The target is an ABC transporter ATPase from Aureispira, and the sequence used here may be only one domain of it. Proteins of this family typically use ATP hydrolysis to drive transport. The binder is a 67-residue minibinder. All structures and effects described below come from a structure prediction model and its interface score; none has been tested by experiment.

Target sequence: MIDYNQFPNESRVWIYQSNTAFSEEQANLLRKKLQHFVAQWQSHGAPVKAWADIKYNRFIVLMVDENQEAPSGCSIDSSVAMIKEIEVEMNVDLFDRLNFAYKTDSSTVESADRIDFSNLYASSIINDQTIVFNNLVNTKIDLENKWEVPLADSWHANMV

Starting design: MTKEEKEKEAKEALDLMKEVLQNSKFSDEDIEAMFTAREIYQTGGYNSSKERKEIIEIGKKFKKKYQ

Here is the predicted structure of the unmutated complex.
């Protein structure tokens, strides 16, 4: 797989958040599946320059350098089909937009719906400095700088 | 409309919705709409007449609701 460091800052990013954490074994199987997909991923018969990984055993991150070959609509559809296969194989939901992730420590991620998220804040279990995940980021540079942010700096603040 | 004009219009709609999320008490429906709009923008779906109408209509609903 092409090294992450070889992708320009404007590389396009998709983030799929699982409703439950992947087990270590599931994450290992998924990394292999993702490596196979990006190795064979094509648009108009040309290789797509792509990278994928699992973050915090919770997020699938897919990245494309569009300067080489921008994925066609059909190519994007094949990536979505691959994500849907993962949902079935792993019995997870990767498309729940109302499941809000937060860090409990530097490496552990939990998530909650709106009601539970608000209650966690009211109970001071999470607070303004708690790291939350802005899954609306679109580029490599925003993934690096704006994905994991303090709750106070995120739209998540308007749920509490 | 040119490709550049279509992209600019879609980006303006998306930027308005991001501003709303950052500055207003939003509903669950607003979050769902925001992710839909972001997907249309992210994939270049705004070049399709159907999806361009969809992202523009979402933006108009946000403008109405929060202005």
């Amino acid at each position: 797989m092409i090294d992450y460091n070889q992708f320009p800052n404007e590389s396009r990013v998709w983030i799929y958040q699982s409703n439950t954490a992947f087990s270590e074994e599931q994450a290992n199987l998924l990394r292999k599946k993702l490596q196979h997909f990006v190795a064979q991923w094509q648009s108009h018969g040309a290789p797509v320059k792509a990278w994928a990984d699992i973050k915090y055993n919770r997020f699938i991150v897919l990245m494309v350098d569009e300067n080489q070959e921008a994925p066609s609509g059909c190519s994007i559809d094949s990536s979505v089909a691959m994500i849907k296969e993962i949902e079935v194989e792993m019995n997870v939901d990767l498309f729940d937009r109302l499941n809000f992730a937060y860090k409990t420590d530097s490496s552990t991620v939990e998530s909650a719906d709106r009601i539970d998220f608000s209650n966690l804040y009211a109970s001071s279990i999470i607070n303004d400095q708690t790291i939350v995940f802005n899954n609306l980021v679109n580029t490599k540079i925003d993934l690096e700088n704006k994905w994991e942010v303090p709750l106070a700096d995120s739209w998540h603040a308007n749920m509490v | 409309m040119t490709k550049e004009e279509k992209e600019k219009e879609a980006k303006e709609a998306l930027d308005l919705m991001k501003e709303v999320l950052q500055n207003s008490k939003f509903s669950d429906e607003d979050i769902e709409a925001m992710f839909t709009a972001r997907e249309i923008y992210q994939t270049g779906g705004y070049n399709s007449s159907k999806e361009r109408k969809e992202i523009i209509e979402i933006g108009k609903k946000f403008k109405k609701k929060y202005q």

The starting design met the target mainly through its first two helices and the loop joining them. Near the end of helix 1, L21 packed on the target's W155, and the side chain of Q22 hydrogen-bonded to the backbone of D153. The backbones of both residues bonded to N158. In the loop, F26 lay among R114, W155, N158 and M159, while K25 reached the backbone of V160.

Helix 2 supplied the longest run of contacts. D28 and E32 formed salt bridges with the target's R114 and R97 respectively. I31 packed on L98, M34 on L136, and F35 on R97, N135 and L136. Further along, R38 and Q42 bonded to the strand and loop residues around V13 and N138, and T43 rested on I76. Helix 3 made no listed contact with the target. This design was the first incumbent, and each substitution was made on the incumbent of the moment.

## Mutant 1: R38->K

In helix 2, R38 was replaced by lysine, and the mutant was level with the incumbent by the score. R38 had packed on the target's L136 and hydrogen-bonded to N138 and to the backbone of V137. K38 still packed on L136 and bonded to the backbones of N135 and V137, but no longer to N138. Lysine is also long and positively charged, which probably let it keep much of the old contact. The incumbent stayed as it was.

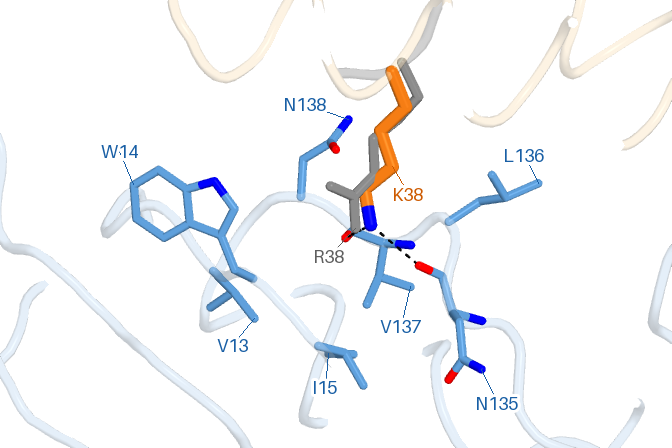
Close-up of R38->K with target residues V13, W14, I15, N135, L136, V137 and N138; the old side chain is gray, the new one orange and the target's residues blue. Each close-up shows one of several predicted models, with close polar atoms joined by dashes; the discussion ignores those that don't recur across predictions.

## Mutant 2: E54->K

This substitution reversed a charge in helix 3, from glutamate to lysine. Predicted affinity was essentially unchanged. Neither E54 nor K54 had a steady contact with the target, so a direct effect was not to be expected. The one listed difference lay elsewhere: the binder's Q42 lost a hydrogen bond to the backbone of N138. The starting design remained the incumbent.

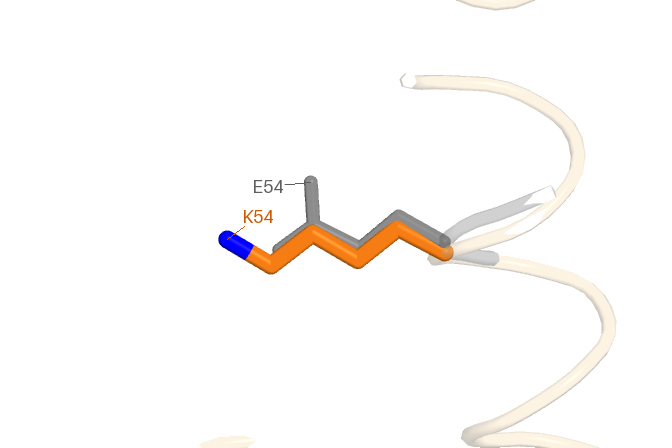
Close-up of E54->K, where no target residue is close enough to be drawn.

## Mutant 3: E32->D

E32, in helix 2, was shortened to aspartate, and the mutant was inferior by the score. Glutamate had formed a salt bridge with the target's R97, packed on R97 and L98, and bonded to R97 through its backbone. Aspartate kept the salt bridge but lost the packing and the backbone bond. The charge was the same, so the likely cause is the side chain's shorter reach. The incumbent kept E32.

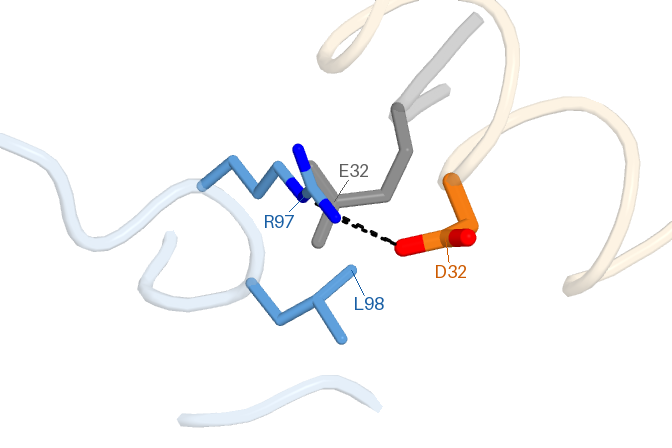
Close-up of E32->D with target residues R97 and L98.

## Mutant 4: F26->L

In the loop between helices 1 and 2, F26 became leucine, and predicted affinity was lower. F26 had packed on the target's R114, W155, N158 and M159. L26 kept only W155 and N158 from that group, though its backbone still bonded to R114 and gained a bond with N158. Elsewhere, E7 gained a salt bridge with R12, while Q22 and K25 lost their bonds to the backbones of D153 and V160. Leucine is smaller and has no aromatic ring, which may be why it filled this site less well. F26 was retained.

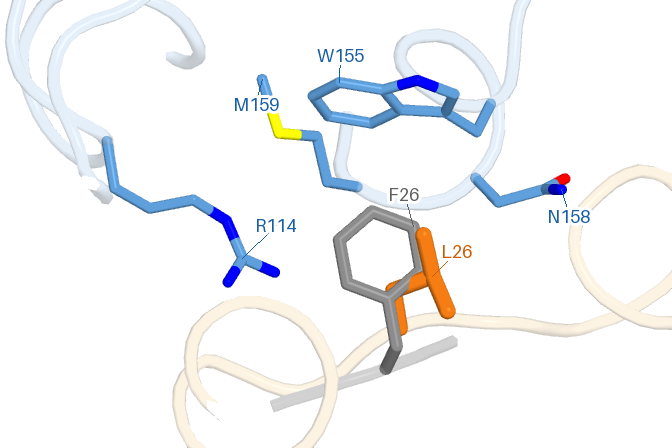
Close-up of F26->L with target residues R114, W155, N158 and M159.

## Mutant 5: R38->S

Position 38 was changed again, this time from arginine to the short, uncharged serine. By the score, mutant and incumbent could not be separated. S38 gave up both hydrogen bonds and kept only a slight touch on the target's L136, and Q42 lost its packing on W14. Read with the lysine mutant, this suggests that the visible contacts of R38 added little to the predicted affinity. R38 stayed in the incumbent.

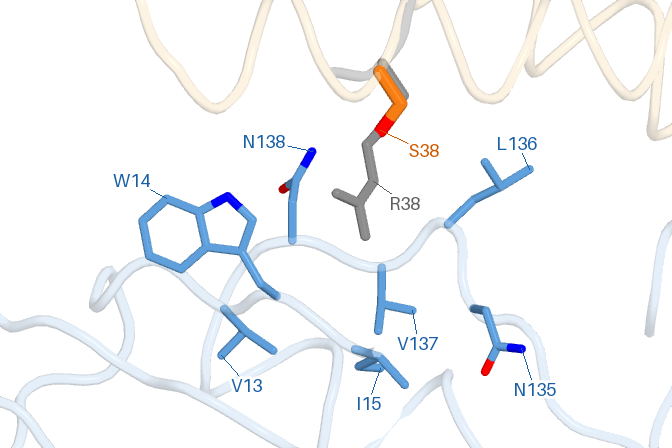
Close-up of R38->S with target residues V13, W14, I15, N135, L136, V137 and N138.

## Mutant 6: S27->A

S27, the loop residue just before helix 2, was replaced by alanine. The mutant was inferior by the score. Both side chains only grazed the target's R114, so the contacts do not explain the drop. What alanine lacks is serine's polar hydroxyl group, and that group may have mattered, perhaps within the binder itself. The incumbent kept S27.

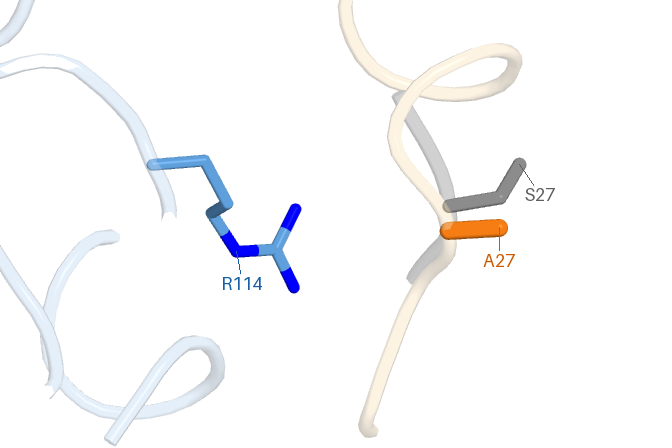
Close-up of S27->A with target residue R114.

## Mutant 7: Y41->A

Here a large aromatic residue in helix 2 was cut back to alanine, and predicted affinity was far lower. Y41 had made only slight contact with the target's R12 and N138, and A41 had no reliably predicted contacts at all. So large a fall is hard to trace to so light a touch. The ring may have helped to hold the binder's own helices together, though the contacts cannot show this. Y41 was kept.

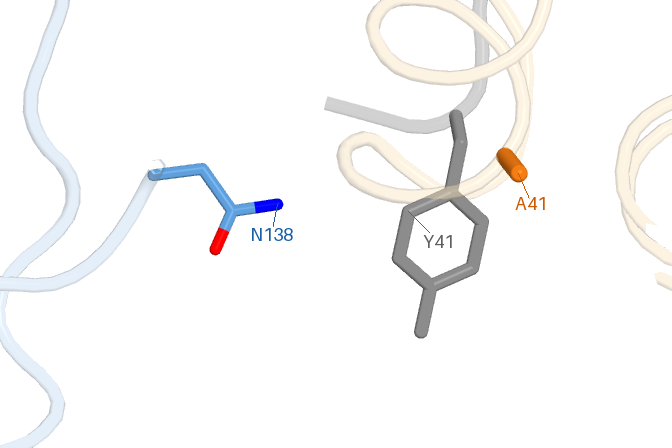
Close-up of Y41->A with target residue N138.

## Mutant 8: Q22->M

Near the end of helix 1, Q22 was replaced by methionine, and the mutant was superior by the score. The glutamine side chain had bonded to the backbone of the target's D153. Methionine gave up that bond and packed on S154 and W155 instead, while the backbone bond to N158 remained. A nonpolar side chain probably suited the broad aromatic face of W155 better than a polar one. The mutant became the incumbent, carrying M22 forward.

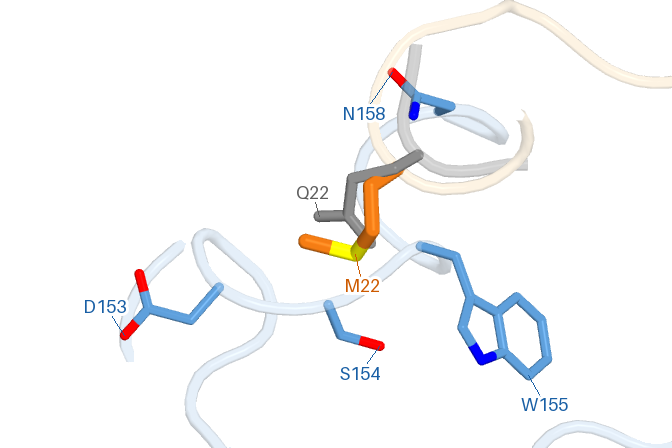
Close-up of Q22->M with target residues D153, S154, W155 and N158.

## Mutant 9: F35->W

F35, in the middle of helix 2, was enlarged to tryptophan. Predicted affinity was lower. Both rings packed on the same three target residues, R97, N135 and L136, but the surroundings shifted: E32 lost its packing on L98, R38 its bond to the backbone of V13, and Q42 its packing on R12. Q42 did gain a bond to N138. Tryptophan's extra bulk may have disturbed these neighbors. The incumbent kept F35.

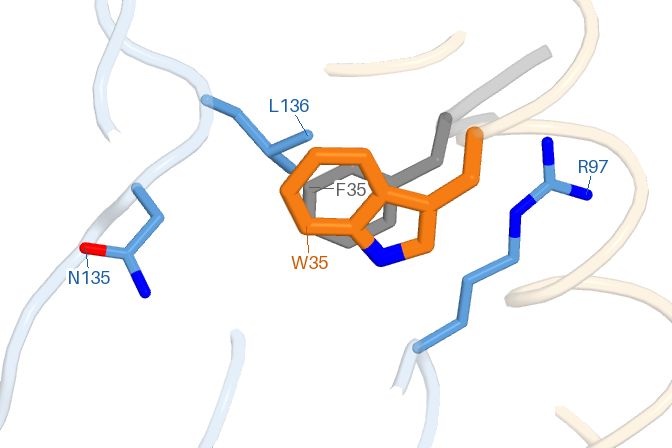
Close-up of F35->W with target residues R97, N135 and L136.

## Mutant 10: N23->L

At position 23, near the end of helix 1, polar asparagine gave way to nonpolar leucine, and the mutant was inferior by the score. Each side chain only brushed the target's N158, and no other contact changed. The contacts therefore leave the result unexplained. It may be that an exposed position next to a polar residue offered leucine nothing to pack against. N23 was retained.

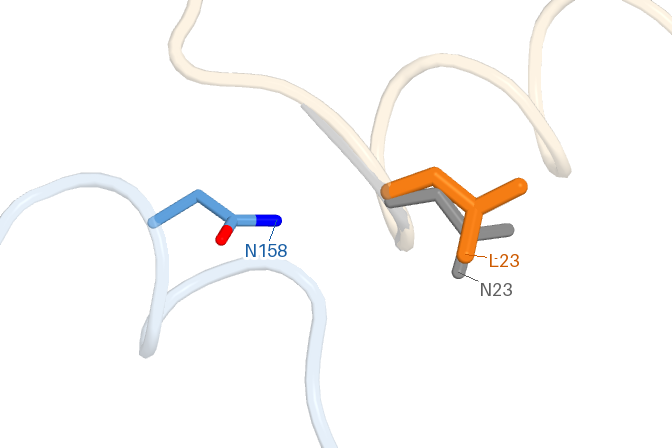
Close-up of N23->L with target residue N158.

## Mutant 11: K18->M

K18, one turn before M22 in helix 1, was replaced by methionine, and predicted affinity stayed about the same. Lysine had made only slight contact with the target's L136 and N138, whereas M18 packed on L136 and W155. The new nonpolar contact brought no net gain, possibly because the loss of lysine's charge offset it. The incumbent kept K18.

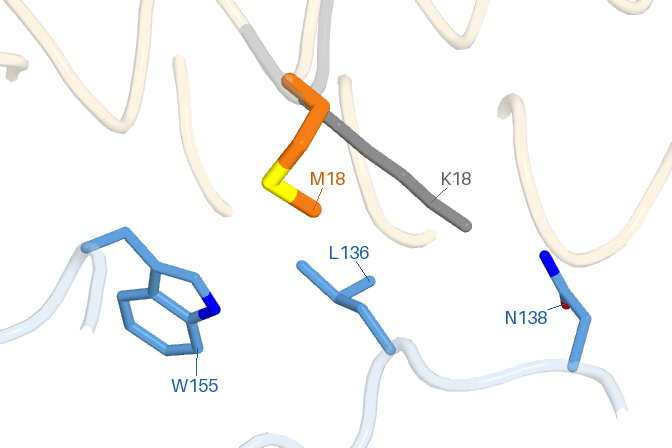
Close-up of K18->M with target residues L136, N138 and W155.

## Mutant 12: E7->K

This substitution, early in helix 1, turned a negative side chain into a positive one. The mutant was superior by the score. E7 had merely touched the target's R12, while K7 formed a salt bridge with E66. Elsewhere, Q42 gained a bond to the backbone of N138 and R38 lost one to the backbone of L136. The likeliest reason for the gain is the new pairing of opposite charges. K7 joined M22 in the new incumbent.

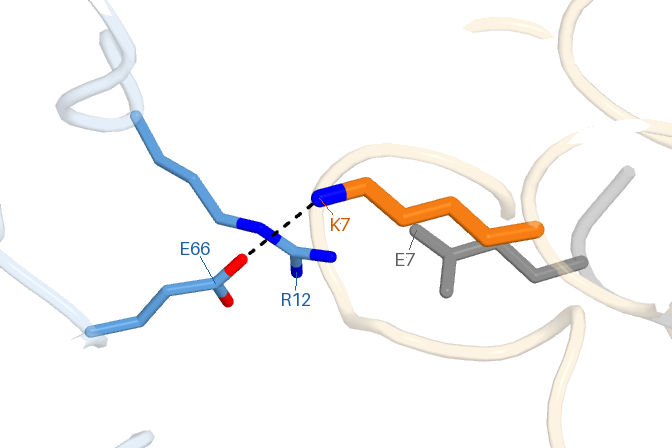
Close-up of E7->K with target residues R12 and E66.

## Mutant 13: Y46->D

In the loop after helix 2, Y46 became aspartate, and the mutant was far inferior by the score. Neither residue had a steady contact with the target. The salt bridge from K7 to E66 disappeared, as did the packing of Q42 on W14, while S27, R38 and Q42 each gained a hydrogen bond. Since position 46 did not meet the target, the aromatic ring may have served the binder's own fold, where a small charged residue could not replace it. Y46 was kept.

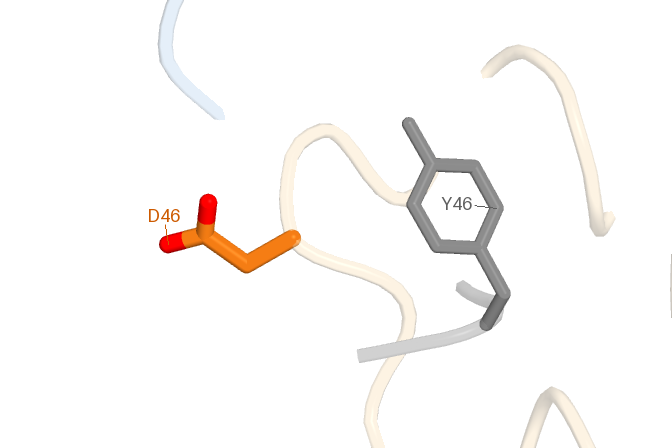
Close-up of Y46->D, with the old binder laid onto the new pose and no target residue close enough to be drawn.

## Mutant 14: D28->Y

At the start of helix 2, D28 was replaced by tyrosine, and predicted affinity was far lower. D28 had packed on the target's L98 and formed a salt bridge with R114. Y28 touched more of the target, packing on L98, F100, R114 and M159 and bonding to the backbone of R114. Yet F26 lost its contacts with R114, and E32 lost its salt bridge with R97. The bulky ring probably displaced these neighbors. The incumbent kept D28.

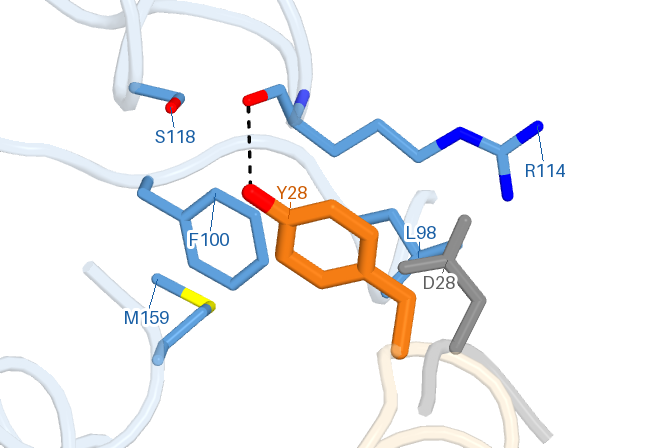
Close-up of D28->Y with target residues L98, F100, R114, S118 and M159.

## Mutant 15: L21->N

L21, near the end of helix 1, was exchanged for asparagine, a polar residue of similar size. The mutant was far inferior by the score. L21 had packed on the target's W155; N21 did not, and kept only the backbone bond to N158. M22 also lost its packing on S154 and W155, and K7 its salt bridge with E66. A polar side chain was probably a poor partner for the aromatic W155. L21 stayed.

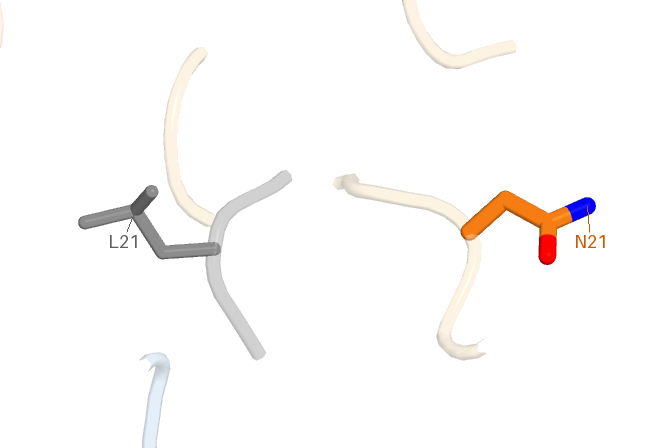
Close-up of L21->N, with the old binder laid onto the new pose and no target residue close enough to be drawn.

## Mutant 16: D28->S

Position 28 was tried again, with aspartate replaced by small, uncharged serine, and the score put the mutant level with the incumbent. S28 kept the packing on the target's L98 but lost the salt bridge with R114. K18 and Q42 gained bonds to N138, and R38 exchanged its bond to N138 for one to the backbone of L136. The salt bridge thus seemed dispensable, which supports bulk, not lost charge, as the problem with tyrosine. D28 remained.

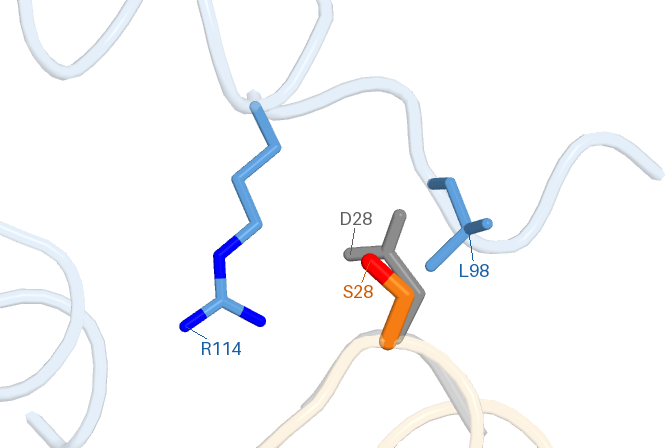
Close-up of D28->S with target residues L98 and R114.

## Mutant 17: L21->A

This time L21 was trimmed to alanine, which is nonpolar but much smaller. Predicted affinity was far lower. The packing on the target's W155 and the backbone bond to N158 both vanished, and A21 had no reliably predicted contacts. Together with the asparagine mutant, this suggests that position 21 needed a side chain both nonpolar and large enough to cover W155. The incumbent kept L21.

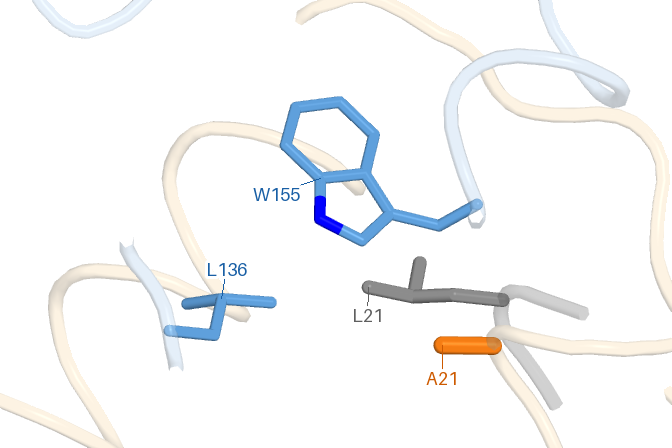
Close-up of L21->A with target residues L136 and W155.

## Mutant 18: T43->K

Toward the end of helix 2, T43 was replaced by lysine, and the mutant was superior by the score. Both side chains packed on the target's I76. K18 and Q42 gained bonds to N138, and R38 exchanged its bond to N138 for one to the backbone of L136. The same shifts had accompanied D28->S without any benefit, so they do not account for the gain. Lysine's greater length or its charge may have helped, but the contacts do not show how. K43 joined K7 and M22 in the incumbent.

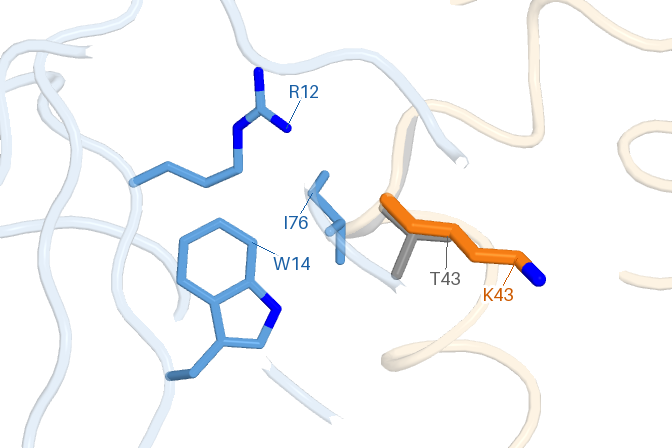
Close-up of T43->K with target residues R12, W14 and I76.

## Mutant 19: S27->T

S27 was changed to threonine, which adds a methyl group but keeps the hydroxyl. The mutant matched the incumbent by the score. Like serine, T27 only grazed the target's R114. Alanine had been inferior here, so the comparison is consistent with a role for the hydroxyl, though no contact reveals one. The incumbent kept S27.

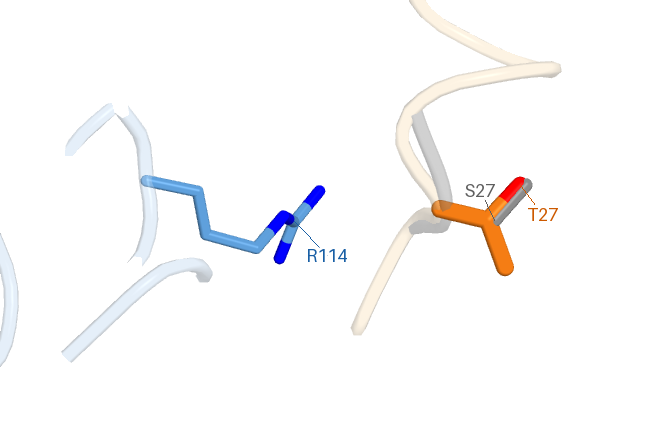
Close-up of S27->T with target residue R114.

## The final design

The best design overall was the incumbent carrying E7->K, Q22->M and T43->K. It was far superior to the starting design by the score, and its interface was predicted with confidence.

Final design: MTKEEKKKEAKEALDLMKEVLMNSKFSDEDIEAMFTAREIYQKGGYNSSKERKEIIEIGKKFKKKYQ

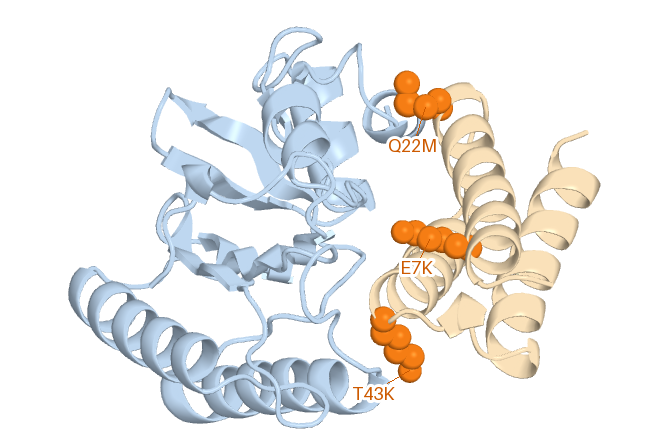
The whole final complex, with the target pale blue, the binder pale orange and the side chains that differ from the start shown as orange spheres.

## What this target wants from a binder

The predictions favor a nonpolar patch over the target's W155. Position 21 needs a sizeable nonpolar side chain; leucine served, while alanine and asparagine were far inferior. Methionine at 22 extended the patch. More nonpolar surface was not always useful, however, since methionine at 18 brought no gain and leucine at 23 was inferior. At 26, phenylalanine was preferred to leucine beside R114, W155 and M159.

Along helix 2, position 32 favors glutamate, whose charge and length both suit R97 and L98. Position 35 favors phenylalanine over the larger tryptophan. Position 28 accepts aspartate or serine, but a bulky tyrosine there is best avoided. Position 38 tolerates arginine, lysine or serine, which leaves it open for other uses.

Positive charge is favored at two outer positions: lysine at 7, where it can pair with E66, and lysine at 43, for reasons that remain unclear. It is no general rule, since lysine at 54, away from the target, changed nothing.

Finally, some residues matter more than their contacts suggest. The predictions favor keeping Y41 and Y46, and a hydroxyl-bearing residue at 27. A position that scarcely meets the target is not necessarily free to change.